# Shaping a minibinder against the helical face of an inositol-phosphate phosphatase

The starting design is a 68-residue minibinder that lays a four-stranded sheet across two helices of its target, a vertebrate inositol-phosphate phosphatase. Binding effects here are computed predictions, as are the structures, and none has been measured.

Target sequence: MDMVQLEEEGIGYRDLSKALVLTEIGPKRDPATLKLFLSNMERLLHAKAHGVRVIGSSTLALCHLASGAADAYYQFGLHCWDLAAATVIIREAGGIVMDTSGGPLDLMSCRVVAAGTREMATLIARALQTINYGRDDEK

Starting binder: RRRVRVYLMPFSDGRIIAVFVIKSEDPNSDIVRVHIVTERPDGSTDHEGMDILDSQVPDLLADLAALN

Computed backbone of the complex, before any changes:
């Protein structure tokens, strides 16, 4: 087993024009949902984000964000148990988490924006279109 | 400058263990906050958090690596 250390810097802040933004596709793969997912990548690129990347592992994305290798993260369809753990780690690393609407984080809404600064997170949230995955507290 | 140390341990069975070591805001404290995230091949995760001495981190990492 090889251990990889990613400790260059904590979560920093940058303007959107130089930001590497991470996301994940989420569990819904119907054509309408995928169109919204792709539209959000386009919206961010039109807002001049340096890049939008899908890593394929929320744990690896969290590692990149916490180490400062990426500048921001957003996701729709992230269950409250994963979102709660990620939120604690990001906040302890000095980052900001909020709802994709730009409002306060709601663990049950299954959506998040995280970044090194509130300004960055707000800029990202303003660019995003909501993808509805429902709530974890509604069955 | 250095607020979070991140260690990544991919396992042969497809699990990934990520360890986040967060230094205290108090510069005189030897205590670090450690988060351990285990991701399984299906994408599900577990999380455990603890406070330990910074000097204990190498032994913790060795114990986790031995789970492979």
């Amino acid at each position: 087993m090889d251990m990889v250390q990613l400790e260059e810097e904590g979560i920093g802040y940058r303007d959107l024009s130089k930001a590497l933004v991470l996301t994940e596709i989420g569990p819904k793969r119907d054509p309408a949902t995928l169109k919204l997912f792709l539209s959000n990548m386009e919206r961010l690129l039109h807002a001049k984000a340096h890049g939008v990347r899908v890593i394929g592992s929320s744990t690896l994305a969290l590692c990149h964000l916490a180490s400062g290798a990426a500048d921001a993260y957003y996701q729709f369809g992230l269950h409250c148990w994963d979102l709660a753990a990620a939120t604690v780690i990001i906040r302890e690393a000095g980052g900001i988490v909020m709802d994709t609407s730009g409002g306060p984080l709601d663990l049950m809404s299954c959506r998040v924006v995280a970044a090194g600064t509130r300004e960055m997170a707000t800029l990202i949230a303003r660019a995003l279109q909501t993808i509805n995955y429902g709530r974890d507290d509604e069955k | 400058r250095r607020r979070v140390r991140v260690y990544l341990m991919p396992f042969s069975d497809g699990r990934i263990i990520a360890v986040f070591v967060i230094k205290s805001e108090d510069p005189n404290s030897d205590i670090v906050r450690v988060h351990i995230v285990t991701e399984r091949p299906d994408g599900s995760t577990d999380h455990e958090g603890m406070d330990i001495l910074d000097s204990q981190v190498p032994d913790l990492l060795a114990d986790l690596a031995a789970l492979n």

The binder's Val6, Leu8, Phe20 and Val37 cover the target helix running from Thr59 to Ser67. Phe20 also reaches Ile89 on the other helix, where the binder's Val4, Ile22 and His47 touch Ala93, Glu92 and Ala85, respectively. Hydrogen bonds run from binder to target: His35 to Glu92, Thr45 to Asp82, and Glu39 to Ser57 and Thr59.

Each mutant is built on and compared with the template, meaning the best design so far. Substitutions are always in the binder.

## The N-terminal loop and the first two strands

Tryptophan in place of Arg2, lysine in place of Ile22 and glutamine in place of Glu39: predicted binding is far down. Arg2 has no steady contact to lose, but Ile22 lies against the target's Glu92, and Glu39 holds its Ser57 and Thr59. The mutant has no reliable pose, so the damage cannot be traced to one substitution.

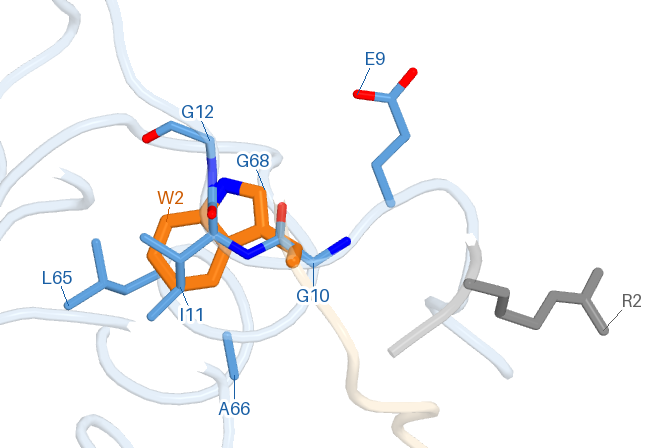
Tryptophan in place of Arg2, overlaid on the template pose near target Leu65, Ala66 and Gly68, with the old side chain gray, the new one orange and target residues blue. In every panel, a dashed line is a polar contact in that particular model; the discussion ignores those that don't recur across predictions.

With aspartate in place of Arg3 and proline in place of Ala18, modelled binding is judged far worse. The original residues only graze the target, Arg3 at Ala93 and Ala18 at Thr59 and Cys63. No convincing pose emerges. Proline lacks the backbone NH used in strand pairing, so it may disrupt the sheet, though the charge reversal could matter too.

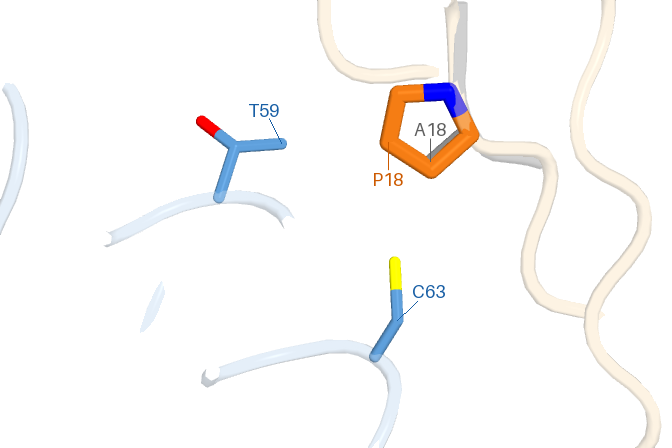
Proline in place of Ala18, with target Thr59 and Cys63.

With methionine in place of Val4, predicted affinity sinks below the template's. Valine touches only the target's Ala93, while methionine also reaches Ala66, Ile89 and Glu92. The broader contact does not explain the decline.

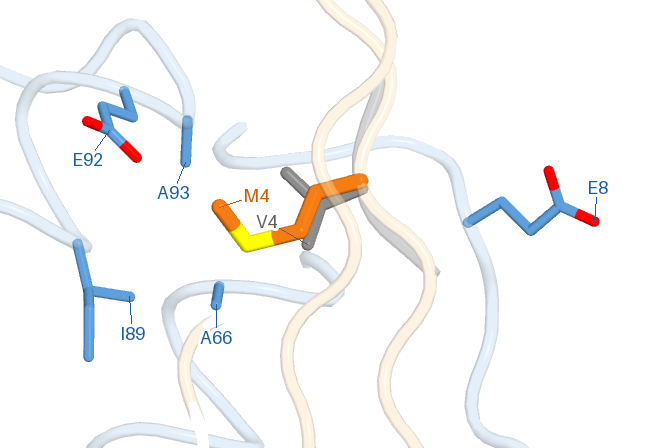
Methionine in place of Val4, among target Ala66, Ile89, Glu92 and Ala93.

Given methionine in place of Arg1 and isoleucine in place of Leu8, the model expects improved binding. Arg1 has no lasting contact, whereas Met1 settles against the target's Leu65, Ala66, Ile90, Ala93, Gly95 and Gly116. A flexible, nonpolar chain plausibly suits this patch of hydrophobic side chains and glycine backbone. Ile8 keeps the contact with target Leu60 and adds Cys63. Either could be responsible, and both enter the template.

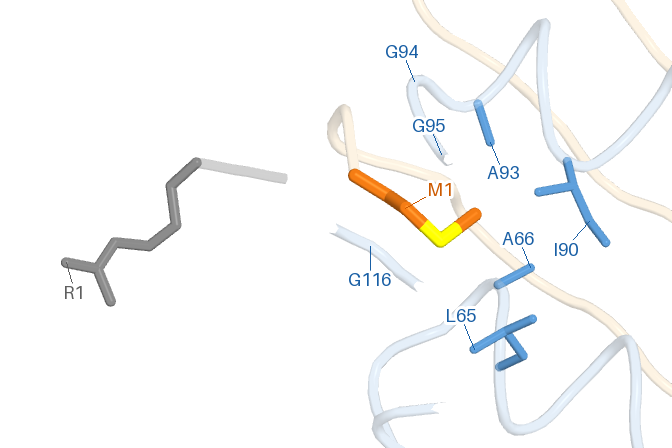
Methionine in place of Arg1, with the old binder overlaid on the new pose, near target Leu65, Ala66, Ile90, Ala93, Gly95 and Gly116.

Leucine in place of Ala18 with tyrosine in place of Phe20 is predicted to be strongly affinity-reducing. Phe20 sits at the heart of the interface, against the target's Leu62, Cys63, Ala66 and Ile89, and the mutant cannot be placed with confidence. A hydroxyl may be costly to bury there, or leucine may crowd the target's Thr59 and Cys63, which alanine just brushes.

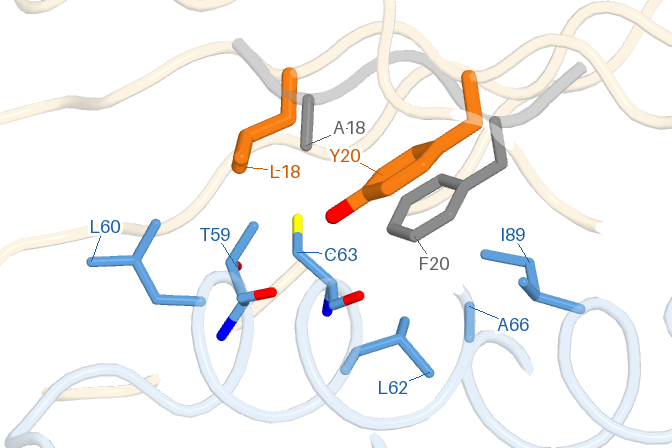
Leucine in place of Ala18 and tyrosine in place of Phe20, overlaid on the template pose by target Thr59, Leu62, Cys63, Ala66 and Ile89.

Tyrosine in place of Ile8, tyrosine in place of His47 and serine in place of Asp51: predicted binding is up. Tyr8 keeps the target's Leu60 but gives up Cys63, and position 51 has no steady contact before or after. Tyr47 extends from the target's Ala85 to Ile89, so its larger ring on that nonpolar surface is a plausible, unproven source of the gain. All three carry forward.

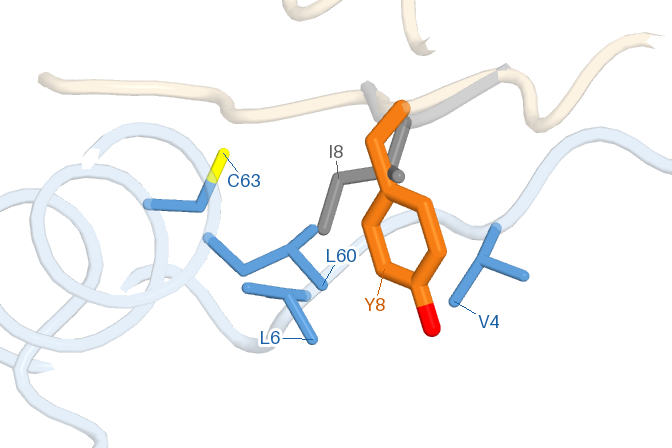
Tyrosine in place of Ile8, with the old binder overlaid on the new pose, near target Leu60 and Cys63.

With glutamate in place of Ile22, computed binding comes out far worse, with no dependable pose. Ile22 now rests on the target's Glu92 and Ala93. Losing that nonpolar packing is a likely cause, and setting a negative charge beside Glu92 may compound it.

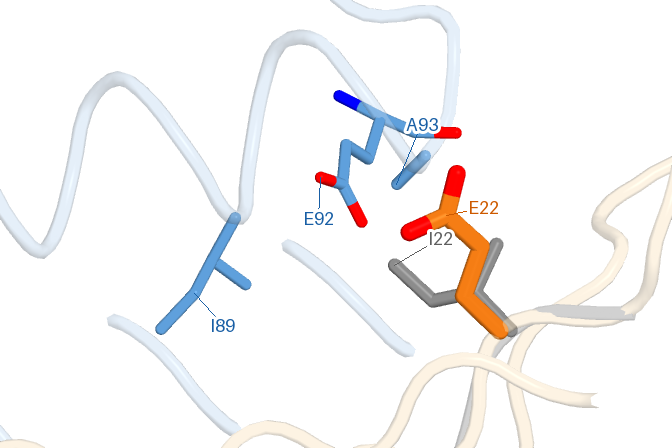
Glutamate in place of Ile22, overlaid on the template pose by target Ile89, Glu92 and Ala93.

With methionine in place of Val4 on the current template, predicted affinity rises. Where valine touches just the target's Ala93, Met4 also covers Ala66 and Ile89 and forms a backbone-to-backbone hydrogen bond with Ala66. Elsewhere, binder Arg3 gains contact with target Ser67, Arg33 with Glu92, and Thr45 gains a backbone hydrogen bond to Asp82.

The same substitution lowers predicted binding in the starting design, where the bond to Ala66 does not form. Perhaps the intervening changes, such as Met1, position the loop to use it. Met4 joins the template.

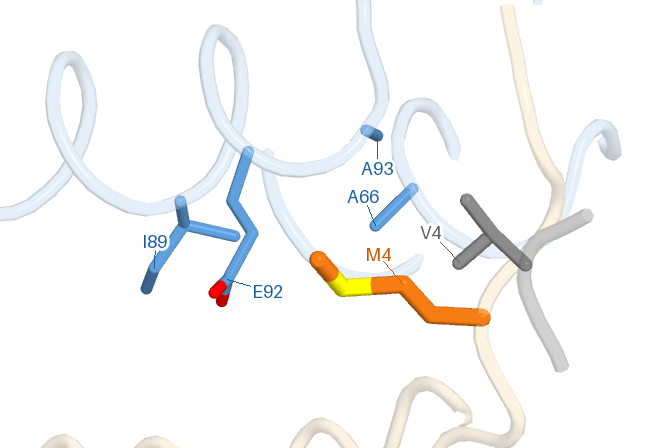
Methionine in place of Val4, with target Ala66, Ile89, Glu92 and Ala93.

## The loop and sheet across both helices

Given lysine in place of Met1 and glutamine in place of Glu39, the model expects greatly diminished binding. Lys1 hydrogen-bonds to the backbone of target Gly116 but abandons Leu65, Ala93 and Gly95. The pose shifts, with binder Arg2 leaving Ala93 and Arg3 leaving Ser67. Gln39 still bonds to the target's Ser57 and Thr59 and adds Ser58, though it loses Thr59's backbone. The contacts point toward the loop, but the missing charge at position 39 could also count.

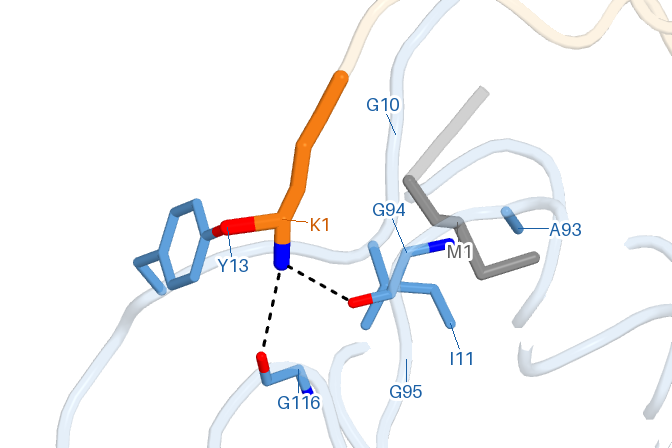
Lysine in place of Met1, near target Ala93, Gly94, Gly95 and Gly116.

Asparagine in place of Arg2, glutamine in place of Arg3 and methionine in place of Val6 together rate as strongly affinity-reducing in the prediction. Asn2 loses the backbone hydrogen bond to target Ala93, and Gln3 lets go of Ser67 and Gly68. Met6 keeps only Cys63, where compact valine also covers Ala66 and Ser67. Binder Met4 comes off Ala66 and Met1 off Gly116, suggesting that these neighbors hold the loop down cooperatively.

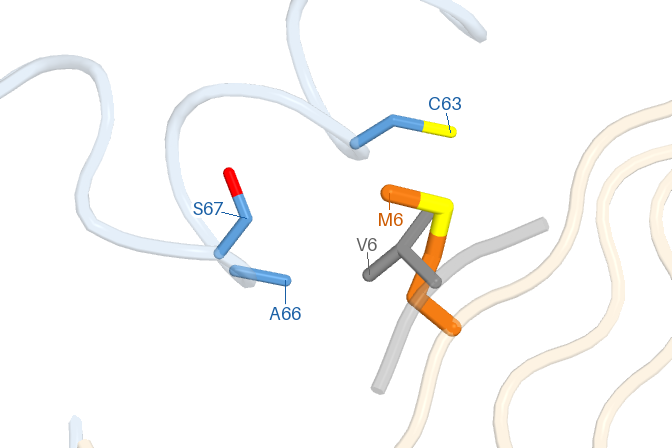
Methionine in place of Val6, with target Cys63, Ala66 and Ser67.

Histidine in place of Tyr8, valine in place of Ile22 and valine in place of Arg33: modelled binding is far down. His8 still meets the target's Leu60, but the shorter Val22 keeps Glu92 without reaching Ala93. Val33 cannot replace arginine's salt bridge to Glu92 and hardly meets that residue. Weaker coverage of this helix end is a reasonable explanation, although no substitution is isolated.

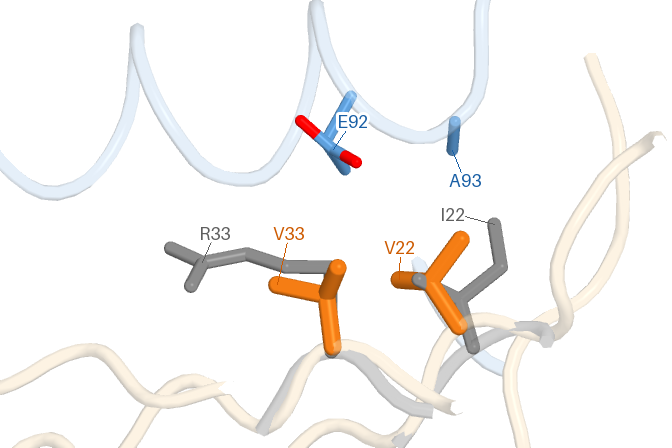
Valine in place of both Ile22 and Arg33, with target Glu92 and Ala93.

## The third and fourth strands and a nearby loop

With tyrosine in place of Arg40, predicted binding is judged worse. Neither side chain makes a steady contact with the target, so the interface offers no explanation.

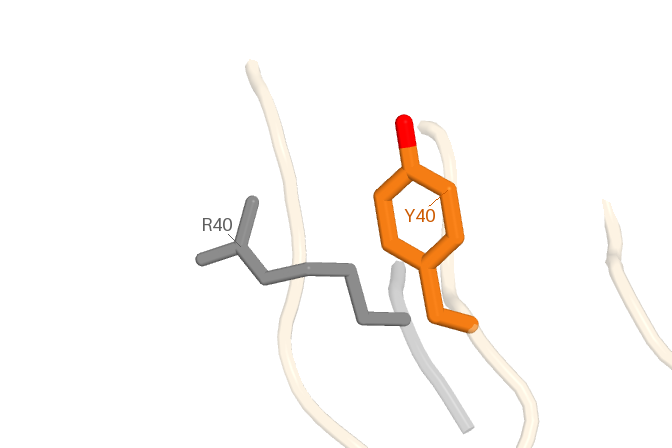
Tyrosine in place of Arg40, with no target residue close enough to draw.

With serine in place of Met4, glutamate in place of His35 and glutamine in place of Thr45, predicted affinity sinks far below the template's. No trustworthy pose remains. Serine is too small to mimic Met4's packing on the target's Ala66, Ile89 and Ala93. Glutamate puts a like charge where His35 bonds to target Glu92, and glutamine may overshoot Thr45's partner, Asp82. Any of these could contribute.

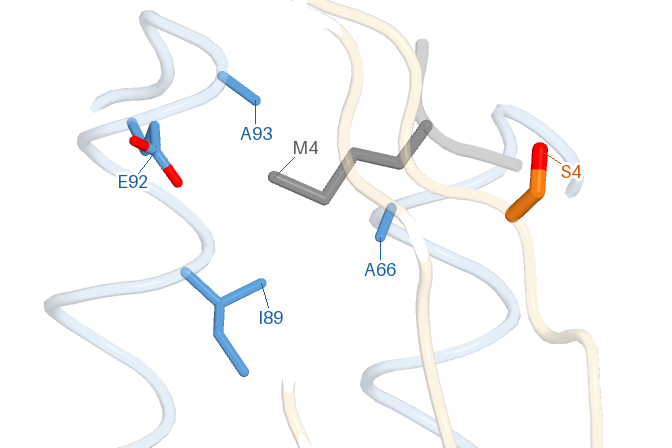
Serine in place of Met4, overlaid on the template pose by target Ala66, Ile89, Glu92 and Ala93.

Given phenylalanine in place of Val37, the model expects diminished binding. The ring trades valine's contact with target Thr59 for Leu62, Ala85 and Ile89. Meanwhile, binder Met4 loses its backbone bond to Ala66, and Arg2 and Ile22 lose their packing on Ala93. The extra bulk seems to disturb the fit elsewhere, even though its chemistry suits its new neighbors.

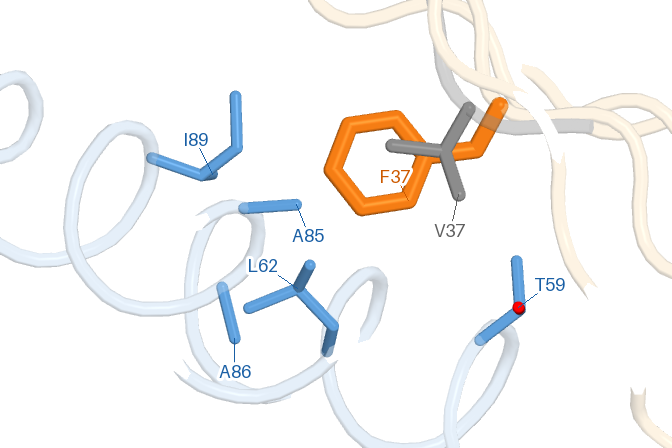
Phenylalanine in place of Val37, among target Thr59, Leu62, Ala85 and Ile89.

Aspartate in place of Asn28 is predicted to be roughly affinity-neutral. This loop position has no steady target contact in either form. Binder Arg2's packing on Ala93 and the backbone-mediated bonds from Glu39 to Thr59 and Thr45 to Asp82 drop out, apparently at little cost. The template keeps Asn28.

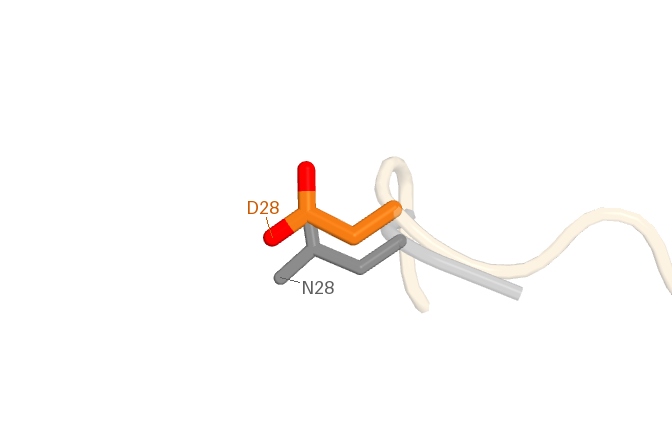
Aspartate in place of Asn28, with no target residue within drawing range.

Isoleucine in place of Glu39 and glutamine in place of Ser44: predicted binding is far down, and the pose is uncertain. Ser44 only skims the target's Trp81 and Asp82. Glu39 bonds to the target's Ser57 and Thr59, which an isoleucine side chain cannot do. That makes position 39 the likelier cause, without clearing Gln44.

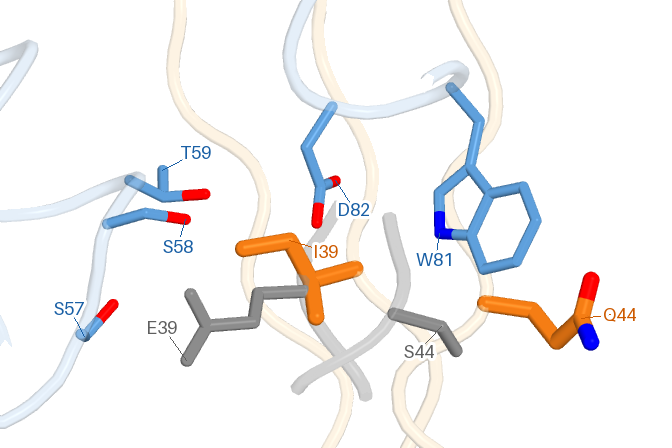
Isoleucine in place of Glu39 and glutamine in place of Ser44, overlaid on the template pose by target Ser57, Thr59, Trp81 and Asp82.

## The first strand and the polar rim

With glutamate in place of Arg5 and isoleucine in place of Tyr8, computed binding is judged better. Ile8 keeps the target's Leu60 and regains Cys63, while binder Thr45 loses its backbone bond to Asp82. Position 5 has no steady contact either way, though its charge reversal could act indirectly. Both substitutions enter the template. The result hints that Tyr8's companions drove the earlier gain.

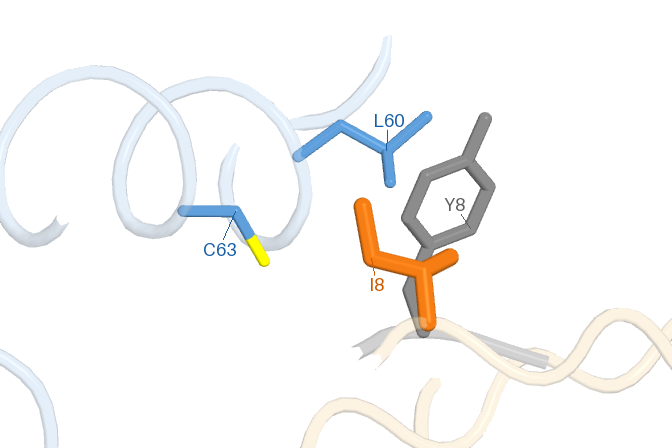
Isoleucine in place of Tyr8, with target Leu60 and Cys63.

With serine in place of Arg3, lysine in place of Arg33 and threonine in place of Glu39, predicted affinity falls far below the template's. The model finds no secure pose. Each replacement is shorter, so it may fail to reach its target partners: Ser67 and Gly68 for position 3, Glu92 for position 33, and Ser57 and Thr59 for position 39. Their separate effects are unknown.

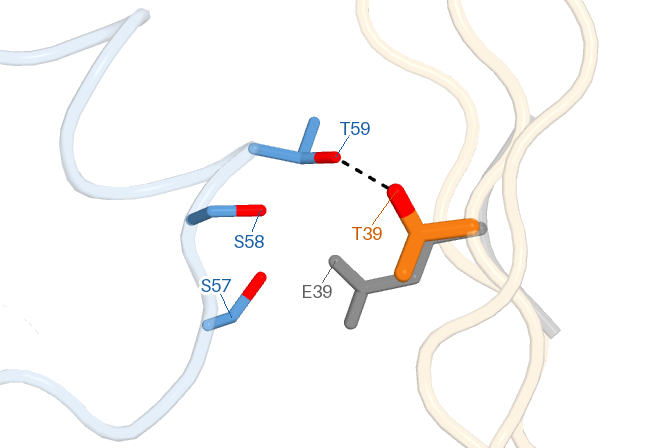
Threonine in place of Glu39, overlaid on the template pose by target Ser57, Ser58 and Thr59.

Given proline in place of Ile8, the model expects sharply diminished binding. Proline scarcely reaches the target's Leu60 and Cys63 and probably distorts the strand. Binder Arg3 leaves Ser67 and Gly68, and Met4 loses its backbone bond to Ala66. New contacts from binder His35 to Glu92 and Tyr47 to Asp82 do not compensate.

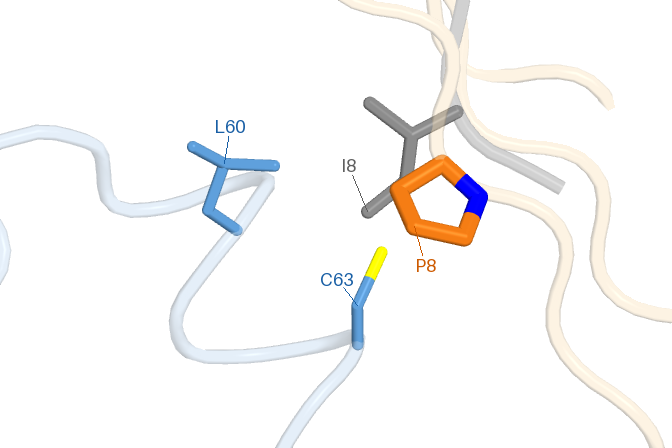
Proline in place of Ile8, with target Leu60 and Cys63.

## What the target wants from a binder

The best design carries Met1, Met4, Glu5, Ile8, Tyr47 and Ser51. It has a confidently modelled interface and is predicted to bind far better than the start.

Final binder: MRRMEVYIMPFSDGRIIAVFVIKSEDPNSDIVRVHIVTERPDGSTDYEGMSILDSQVPDLLADLAALN

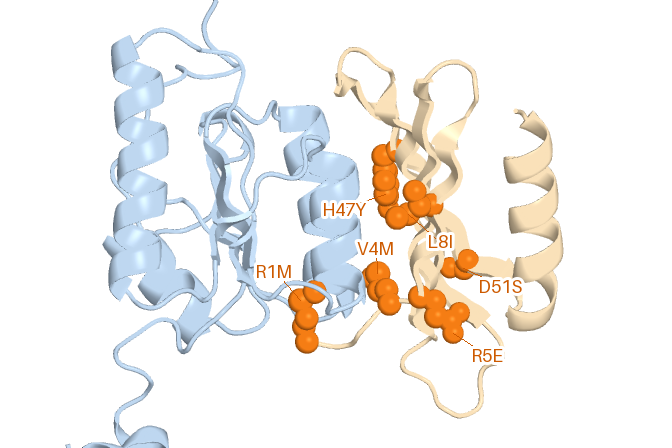
The final complex, with the target pale blue, the binder pale orange and side chains that differ from the start as orange spheres.

The predictions favor a closely fitted nonpolar center. Binder Phe20 spans the target's Leu62, Cys63, Ala66 and Ile89. Compact, branched side chains surround it: Val6 and Ile8 over Cys63, Ile8 and Ile16 on Leu60, Val37 on Thr59, and Ile22 against Glu92 and Ala93. Tyr47 adds a ring over the target's Ala85 and Ile89.

In the N-terminal loop, they favor Met1 on the target's Ala93 and neighboring glycines, Arg3 along Ser67 and Gly68, and backbone bonds from Arg2 to Ala93 and Met4 to Ala66. Met4's benefit depends on the surrounding sequence.

At the rim, they favor keeping polar partners: Arg33 and His35 for the target's Glu92, Glu39 for Ser57 and Thr59, and Thr45 for Asp82. These positions change only in combinations, so their individual importance is inferred.

The predictions argue against proline in the contacting strands, an acid at position 22, a bulky ring at position 37 and tyrosine at position 40. Extra contacts are worth judging by whether the rest of the modelled interface stays seated.